The target was a bacterial (2Fe-2S)-binding protein. The site lay mostly in loops bearing histidine, proline and other largely hydrophobic side chains, next to short stretches of strand.

Target sequence: MFVAEKKLIHVTSTSDIPNTGFSFEVKNRKIALYMIKDKVYALDDRCTHMRIQMTKGFRNGDIIGCPVHGALFDIATGKVLQAPAYRDIPTFDVIVKNGEVYFDTDQIVDAPELKF

Starting antibody Fv: VH: EVKLHQSGAELVNPGASVKISCKAPGYTIRLSAIEWVKQRPGHGLEWIGEILPIFDRINYNEKFKDKATFTADTSSNTAYMQLSSLTSDDSAVYYCAKSPFNYWGQGTTVTVSS VL: DIELTQSPSSMYASLGERVTITCKASQDIDINLNWFQQKPGKSPKTLIYHADKLKDGVPSRFSGSGSGQDYSLIISSLEFEDMGIYYCLQNFDLTTTFGGGTKLELK

The predicted pose of the binder on its target:
């Protein structure tokens, strides 16, 4: 493969990110985007307690919750705040330029299993 | 040591309702799922459901969705379960617990008179 | 619902004996399994959470292990105060379920 810059994809505009998160897929892995004020955060879109998408769950301020049990996570850090989850949600970097969100797909490595 | 404190035992008539309280001194219930559990005499433990106040999220075991009603008052740091239309099958000890069941209440015995 | 099958349902054991209680789930629950002890007239007490994490204040003779569908509670050397009923619990999906219990009695 001859061009590393081709790994950067356009995802969406910051104005199109819902409060409950914007989900997209890279290499069969779902990633969620959230806005806090002017900053975009990217997290794995799967609850580390359940297989269920976090973007189908709940949000209050900077805290998101799994749609099933009461697992809570901090958006900015992915850190688990409340059981029944016991592992942090993986975070990813994004590039925001002129209100447009880009994602470097090289962040999605060939891990054998998701390690929530 | 952090404990959950439940309201006292209830002796009630068939068809009545009872409301059990579960107070969580020492931490906020706003960010905690509070679990409710039933144990009939001589039987095992049975999950009734849970409430997560930060989202007003309630998840009932299907068996109990027409029997139990959960509420929470974050200002008093207290969760409640109301049991309605009581029958003898509702006579049991009822527990609250903080998810993931790391801390339990002392139990509340409900006796439905015959 | 995810069913939990505890084995044995009851047992007798001697002081100092190593005791193993098992809990088999009807599907993979990815270490979302807890162990509790209940003595007569008392509320359950948490021993183990997340399959193998010992709760603060629980004696080190208690341990948990397992993954997938198969989990165990181990008491390395039985003491008199360990008599009671032991329950496993899963909270992997929408409905939390308990195992049927294991009654442990002194031989």
């Amino acid at each position: 493969m001859f061009v590393a810059e081709k790994k950067l994809i356009h995802v969406t505009s910051t104005s199109d990110i819902p409060n409950t998160g914007f989900s997209f897929e890279v290499k069969n892995r779902k990633i969620a985007l959230y806005m806090i004020k002017d900053k975009v955060y990217a997290l794995d879109d799967r609850c580390t307690h359940m297989r269920i998408q976090m973007t189908k769950g709940f949000r209050n301020g900077d805290i998101i919750g799994c749609p099933v049990h009461g697992a809570l996570f901090d958006i900015a850090t992915g850190k688990v705040l409340q059981a029944p989850a016991y592992r942090d949600i993986p975070t990813f970097d994004v590039i925001v330029k002129n209100g447009e969100v880009y994602f470097d797909t090289d962040q999605i490595v060939d891990a054998p299993e998701l390690k929530f | 040591e952090v404990k959950l404190h439940q309201s006292g035992a209830e002796l009630v008539n068939p068809g009545a309702s009872v409301k059990i309280s579960c107070k969580a001194p020492g931490y906020t219930i706003r960010l905690s799922a509070i679990e409710w559990v039933k144990q009939r005499p001589g039987h095992g433990l049975e999950w009734i459901g849970e409430i997560l106040p930060i989202f007003d999220r309630i998840n009932y075991n299907e068996k109990f969705k027409d029997k139990a009603t959960f509420t929470a008052d974050t200002s008093s740091n207290t969760a409640y379960m109301q049991l309605s239309s009581l029958t003898s099958d509702d006579s049991a000890v009822y527990y609250c617990a903080k998810s993931p069941f790391n801390y339990w209440g002392q139990g509340t015995t409900v006796t439905v008179s015959s | 619902d995810i069913e939990l099958t505890q084995s044995p349902s009851s047992m007798y054991a001697s002081l100092g004996e190593r005791v193993t209680i098992t809990c088999k789930a009807s599907q993979d629950i990815d270490i979302n399994l807890n162990w509790f002890q209940q003595k007569p007239g008392k509320s359950p007490k948490t021993l183990i959470y997340h399959a193998d994490k010992l709760k603060d204040g629980v004696p080190s003779r208690f341990s948990g292990s397992g993954s997938g569908q198969d989990y165990s509670l181990i008491i390395s050397s039985l003491e008199f105060e360990d008599m009671g009923i032991y329950y496993c619990l899963q909270n992997f999906d929408l409905t939390t379920t308990f195992g049927g219990g294991t009654k442990l009695e002194l031989k």

Residues are numbered sequentially along each chain, not by an antibody numbering scheme. All structures and effects on binding were computational predictions, and none was measured.

In the starting model, heavy-chain L31, I54 and F55 lay against the strands around target F58, N60 and L72, and heavy-chain R57 reached target F58 and P67. Heavy-chain E50 and the light-chain D93 backbone hydrogen-bonded to target H69. Light-chain L94 rested on target V68, while heavy-chain P100 and light-chain H50 met the target loop from A83 to Y86. This design was the first running best.

## Variant 1

Relative to the running best, heavy-chain R57F + light-chain D93G made a poorer predicted binder and was discarded. Heavy-chain R57, in CDR-H2, had hydrogen-bonded to the target P67 backbone, which a phenylalanine side chain cannot do. Glycine may also have loosened CDR-L3 beside target H69. No reliable pose emerged to separate these possibilities.

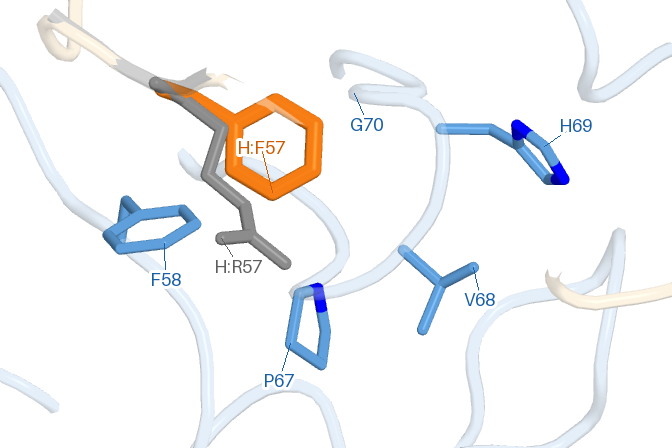
Heavy-chain R57F near target F58 and P67, with the old side chain gray, the new one orange and target residues blue. Throughout, dashed lines are the polar contacts of just the one model drawn; the description keeps to bonds found in a majority of the models.

## Variant 2

With light-chain F92A, the target was predicted to be held about equally tightly, and the running best stayed. Both side chains only grazed target M50 from CDR-L3, suggesting that the ring contributed little. Elsewhere, light-chain H50 lost its hydrogen bond to the target P84 backbone.

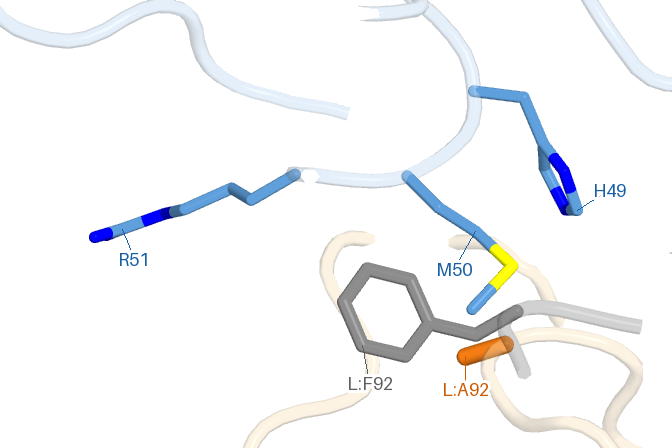
Light-chain F92A beside target H49, M50 and R51.

## Variant 3

The computed outcome for heavy-chain E50D + light-chain F92A was a loss, and the pair was dropped. The complex could not be modelled with confidence. Since F92A alone had been neutral, the comparison implicated E50D. Aspartate keeps the charge but is one methylene shorter, and may have fallen short of the hydrogen bond from CDR-H2 to target H69.

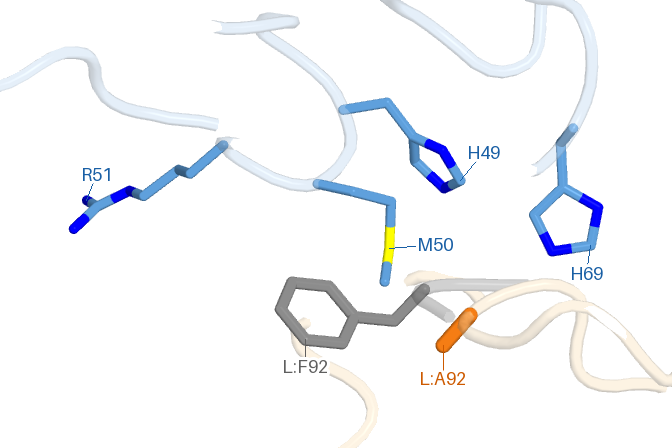
Light-chain F92A with target H49, M50, R51 and H69.

## Variant 4

The sequence containing heavy-chain L31Y + light-chain D93G bound with roughly unchanged predicted tightness and was not adopted. In CDR-H1, leucine had lain on target L72. In a shifted pose, tyrosine packed against target F58 and N60 and hydrogen-bonded to N60 and, through its backbone, Q82. Heavy-chain A33 and L52 gained contacts with target H69 and P67, respectively. However, light-chain G93 lacked the backbone bond to target H69, and heavy-chain I54 left target N60 and I63, so gains and losses apparently cancelled.

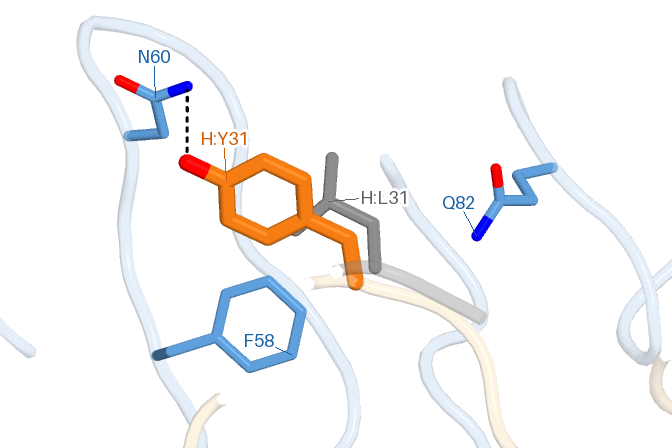
Heavy-chain L31Y near target F58, N60 and Q82, with the old binder laid onto the new pose.

## Variant 5

In the heavy-chain E50D + light-chain L94Y variant, predicted binding was weaker than in the running best, which was retained. Light-chain L94 had packed on target V68, but the tyrosine could not be placed reliably. The shortened acid opposite target H69 was again a plausible cause, leaving the tyrosine's own effect unknown.

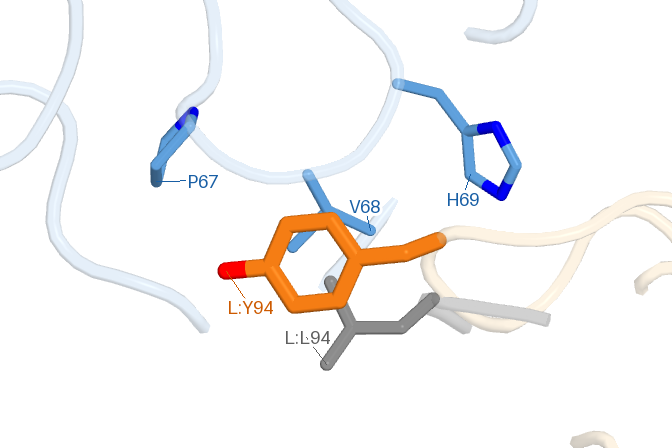
Light-chain L94Y beside target P67, V68 and H69.

## Variant 6

The heavy-chain L31Y + E50D variant looked like a worse binder in the model and was set aside. It gave no dependable pose, so the fate of the original contacts with target L72 and H69 was unclear. L31Y had been tolerated in variant 4, whereas E50D had now accompanied losses with three different partners, suggesting that the reach of glutamate mattered.

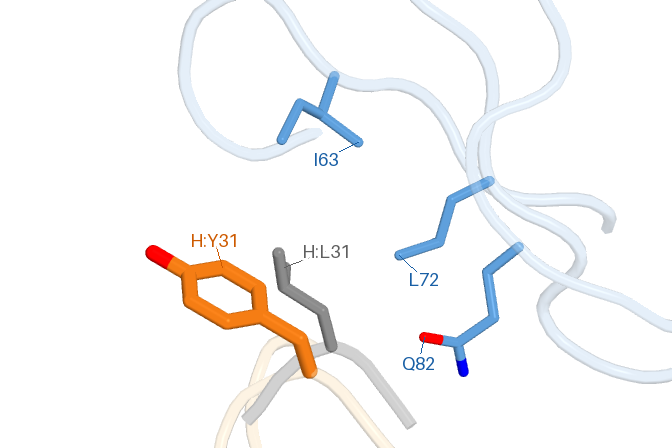
Heavy-chain L31Y near target I63, L72 and Q82.

## Variant 7

Light-chain F92T + L94M made the Fv a poorer predicted binder and was not kept. A β-branched threonine replaced the ring that skimmed target M50, and a flexible methionine replaced the leucine on target V68. With the placement uncertain, neither could be singled out.

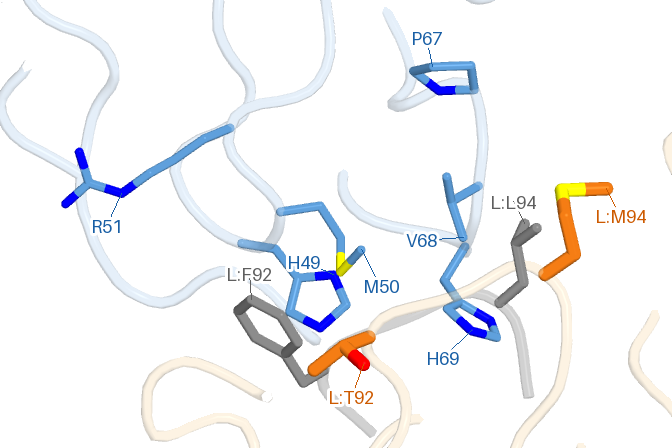
Light-chain F92T and L94M with target H49, M50, R51, P67, V68 and H69.

## Variant 8

With heavy-chain L52H + light-chain D93L, the target was expected to be held more weakly, so the running best stood. Heavy-chain L52 had only brushed target G70 and L72, and the light-chain D93 backbone had bonded to target H69. A polar ring near the hydrophobic strands, or the missing acid in CDR-L3, might have been unfavorable, but no trustworthy pose was available to tell.

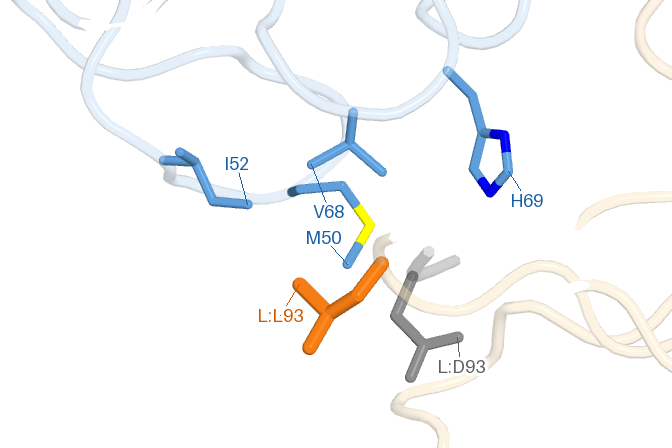
Light-chain D93L near target M50, I52, V68 and H69.

## Variant 9

The computed outcome for heavy-chain F55N + light-chain N91Y was a large gain, and this variant became the running best. Heavy-chain F55 had spread across target F58, R59, N60, G65 and L72, whereas the smaller asparagine hydrogen-bonded to the target P67 backbone. In CDR-L3, light-chain N91 had made only glancing contacts. Tyrosine packed against target H49, P84 and Y86, rings well suited to an aromatic partner, and its backbone bonded to H49.

The pose shifted as well. Heavy-chain A33 packed on target H69 and formed a backbone-to-backbone hydrogen bond with it, heavy-chain L31 reached target F58, and heavy-chain I54 left target N60 and I63. Trading strand packing for a closer fit to the loops may explain the gain, which could not be assigned to either substitution alone.

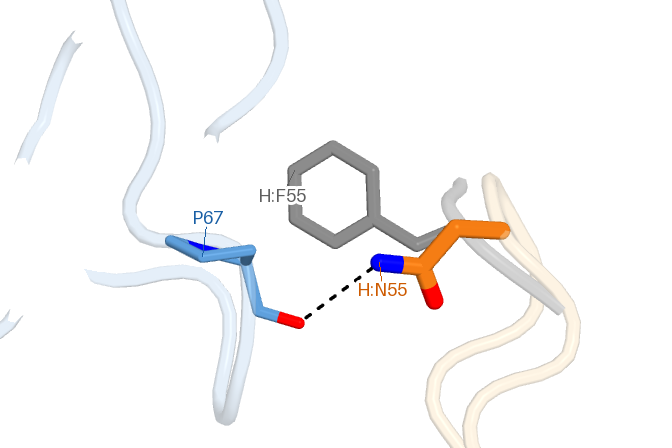
Heavy-chain F55N beside target P67, with the old binder laid onto the new pose.

## Variant 10

The sequence containing light-chain F92A was predicted to bind more tightly and became the running best. Phenylalanine had grazed target H49, M50 and R51, and alanine still grazed the first two, so the contacts did not explain the gain. The same substitution had been neutral in variant 2, indicating that its value depended on the pose or the neighboring residues.

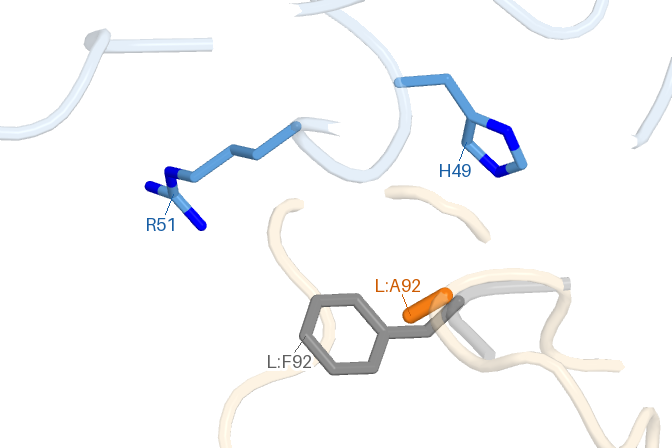
Light-chain F92A near target H49 and R51.

## Variant 11

In the light-chain A92V variant, predicted binding was far weaker, and alanine was retained. Valine made the same marginal contacts with target H49 and M50. Branching close to the backbone may have disturbed CDR-L3 beside light-chain Y91, although the contacts offered no evidence for this.

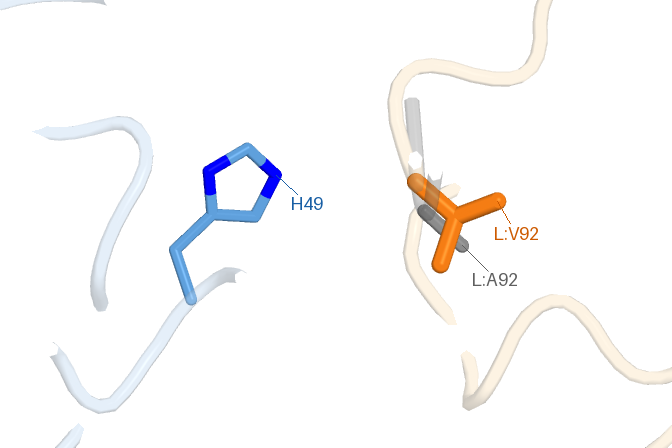
Light-chain A92V beside target H49.

## Variant 12

The heavy-chain N55F + R57Y variant looked like a much worse binder in the model and was discarded. Phenylalanine returned to the target strands, giving up the asparagine's bond to target P67. Tyrosine packed on target F58 and P67 and bonded to the P67 backbone, whereas arginine had rested on target V68. Several other contacts formed, including hydrogen bonds to target H69 from heavy-chain S99 and light-chain D93, but heavy-chain A33 lost its hold on H69 and heavy-chain L31 left target F58. The added aromatic bulk may have pulled the heavy chain out of its better seating.

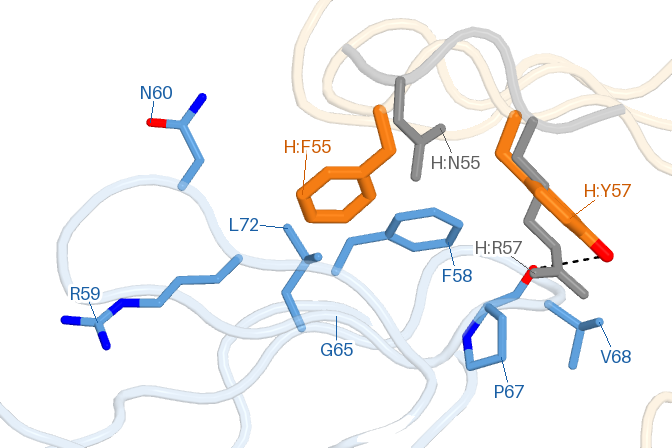
Heavy-chain N55F and R57Y near target F58, N60, P67, V68 and L72, with the old binder laid onto the new pose.

## Variant 13

Relative to the running best, light-chain D30E + L94Y made a better predicted binder, and both substitutions were carried forward. In CDR-L1, aspartate had no stable target contact, while the longer glutamate formed a salt bridge with target R51. Light-chain L94 had by now come to rest on target M50, and tyrosine covered a broader hydrophobic patch of M50, I52 and V68. Either or both could have contributed, and the result supported E50D as the likelier liability in variant 5.

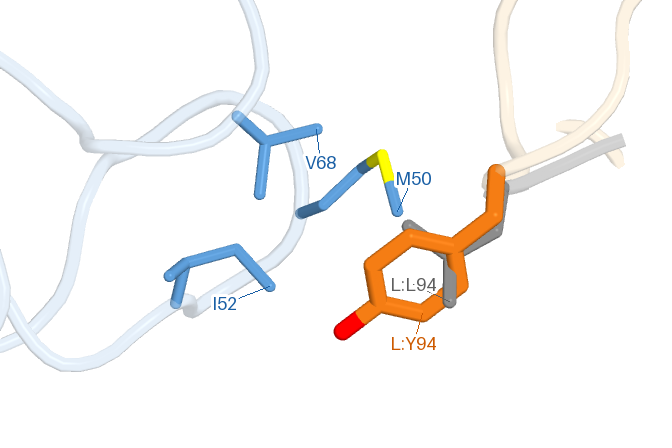
Light-chain L94Y against target M50, I52 and V68.

## Variant 14

With heavy-chain L31Y, the target was predicted to be held about as tightly, and leucine was kept. Both residues packed on target F58 and made a backbone hydrogen bond to target Q82. Tyrosine added packing and a hydrogen bond at target N60 without evident benefit, perhaps because such a bond merely replaces one to water.

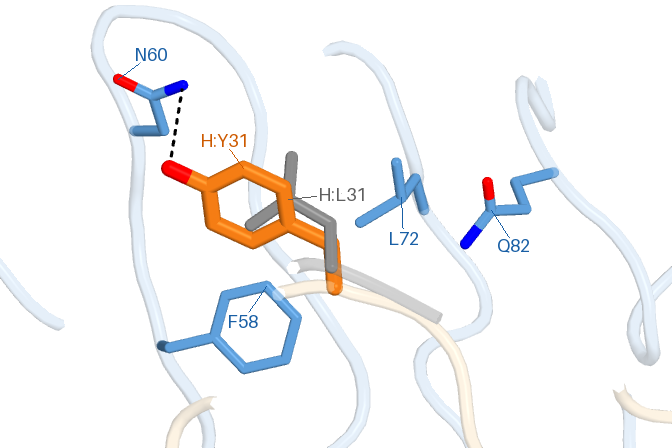
Heavy-chain L31Y with target F58, N60, L72 and Q82.

## Variant 15

The computed outcome for heavy-chain R57M + light-chain Y91N was a large loss, leaving the running best unchanged. Arginine had packed on target V68 and bonded to its backbone, whereas methionine only packed on target P67. Asparagine kept the backbone bond to target H49 but lost the ring's packing on H49, P84 and Y86. Heavy-chain contacts also rearranged, and A33 lost its backbone bond to target H69. Both substitutions removed interactions, so their shares of the loss were unresolved.

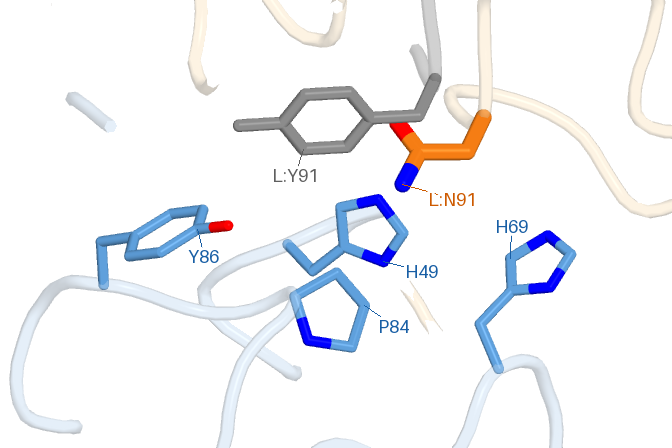
Light-chain Y91N near target H49, H69, P84 and Y86.

## Variant 16

The sequence containing light-chain A92F + D93G was predicted to bind more loosely and was dropped. The restored phenylalanine packed on target M50, while glycine, like aspartate, only skimmed target M50 and H69. The contacts did not account for the loss, although it agreed with the preference for alanine in variant 10, and glycine may have added unhelpful flexibility.

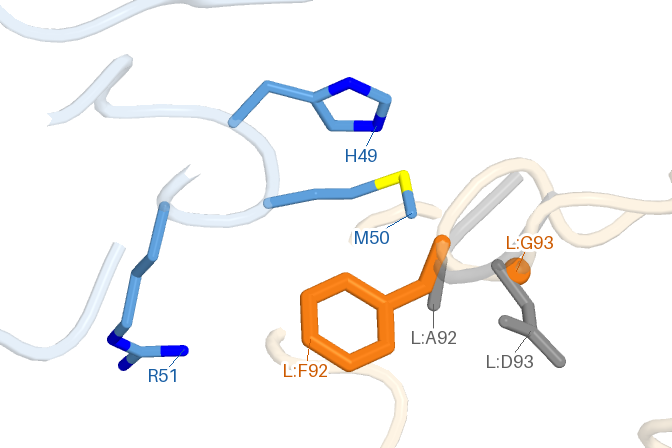
Light-chain A92F and D93G beside target H49, M50 and R51.

## Variant 17

In the heavy-chain S99R + light-chain Y91I variant, predicted binding was far weaker, and the pair was not adopted. No reliable pose was obtained. In CDR-H3, serine had sat just within reach of target H69, A83 and P84, where arginine may have been too large. Isoleucine also removed the flat ring that had packed on target H49, P84 and Y86. Either change could have been responsible.

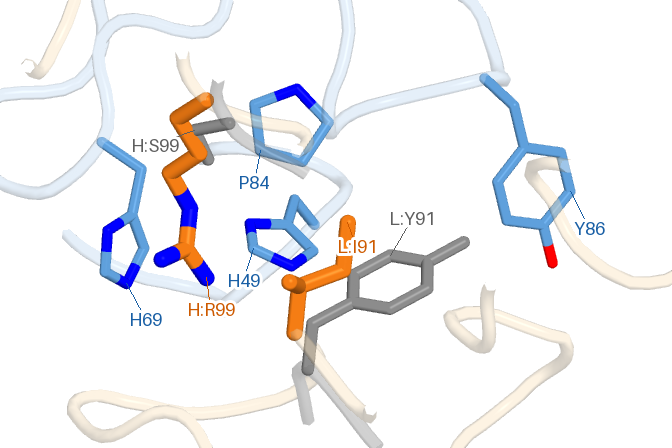
Light-chain Y91I and heavy-chain S99R with target H49, H69, P84 and Y86.

## Overall design and target preferences

The overall best was variant 13, predicted to bind far better than the start, with a confidently modelled interface. It carried heavy-chain F55N and light-chain D30E + N91Y + F92A + L94Y.

Final sequence: VH: EVKLHQSGAELVNPGASVKISCKAPGYTIRLSAIEWVKQRPGHGLEWIGEILPINDRINYNEKFKDKATFTADTSSNTAYMQLSSLTSDDSAVYYCAKSPFNYWGQGTTVTVSS VL: DIELTQSPSSMYASLGERVTITCKASQDIEINLNWFQQKPGKSPKTLIYHADKLKDGVPSRFSGSGSGQDYSLIISSLEFEDMGIYYCLQYADYTTTFGGGTKLELK

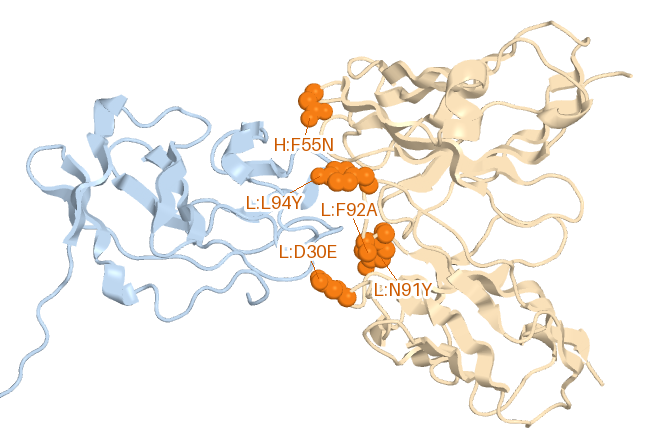
The whole final complex, with the target pale blue, the binder pale orange and side chains that differ from the start as orange spheres.

The predictions favored a binder seated closely on the target loop from P67 to H69. Heavy-chain A33 and E50 hydrogen-bonded to target H69, heavy-chain L52 packed alongside, and the polar heavy-chain N55 and R57 bonded to the backbone of target P67 and V68. Aromatic side chains suited the neighboring surfaces: light-chain Y91 on target H49, P84 and Y86, and light-chain Y94 on target M50, I52 and V68. Light-chain Y49 and H50 and heavy-chain P100 and N102 completed the contacts with the target loop from A83 to Y86. A long acid at light-chain 30 reached target R51, alanine was preferred at light-chain 92, and either leucine or tyrosine at heavy-chain 31 served against target F58.

The predictions most clearly disfavored valine at light-chain 92 and a shortened acid at heavy-chain 50. Evidence from paired substitutions alone also argued against aromatic bulk at heavy-chain 55 and 57, replacing heavy-chain R57 or light-chain Y91, and arginine at heavy-chain 99. Extra packing on the target strands brought no evident benefit, and the predictions favored keeping the fit to the loops.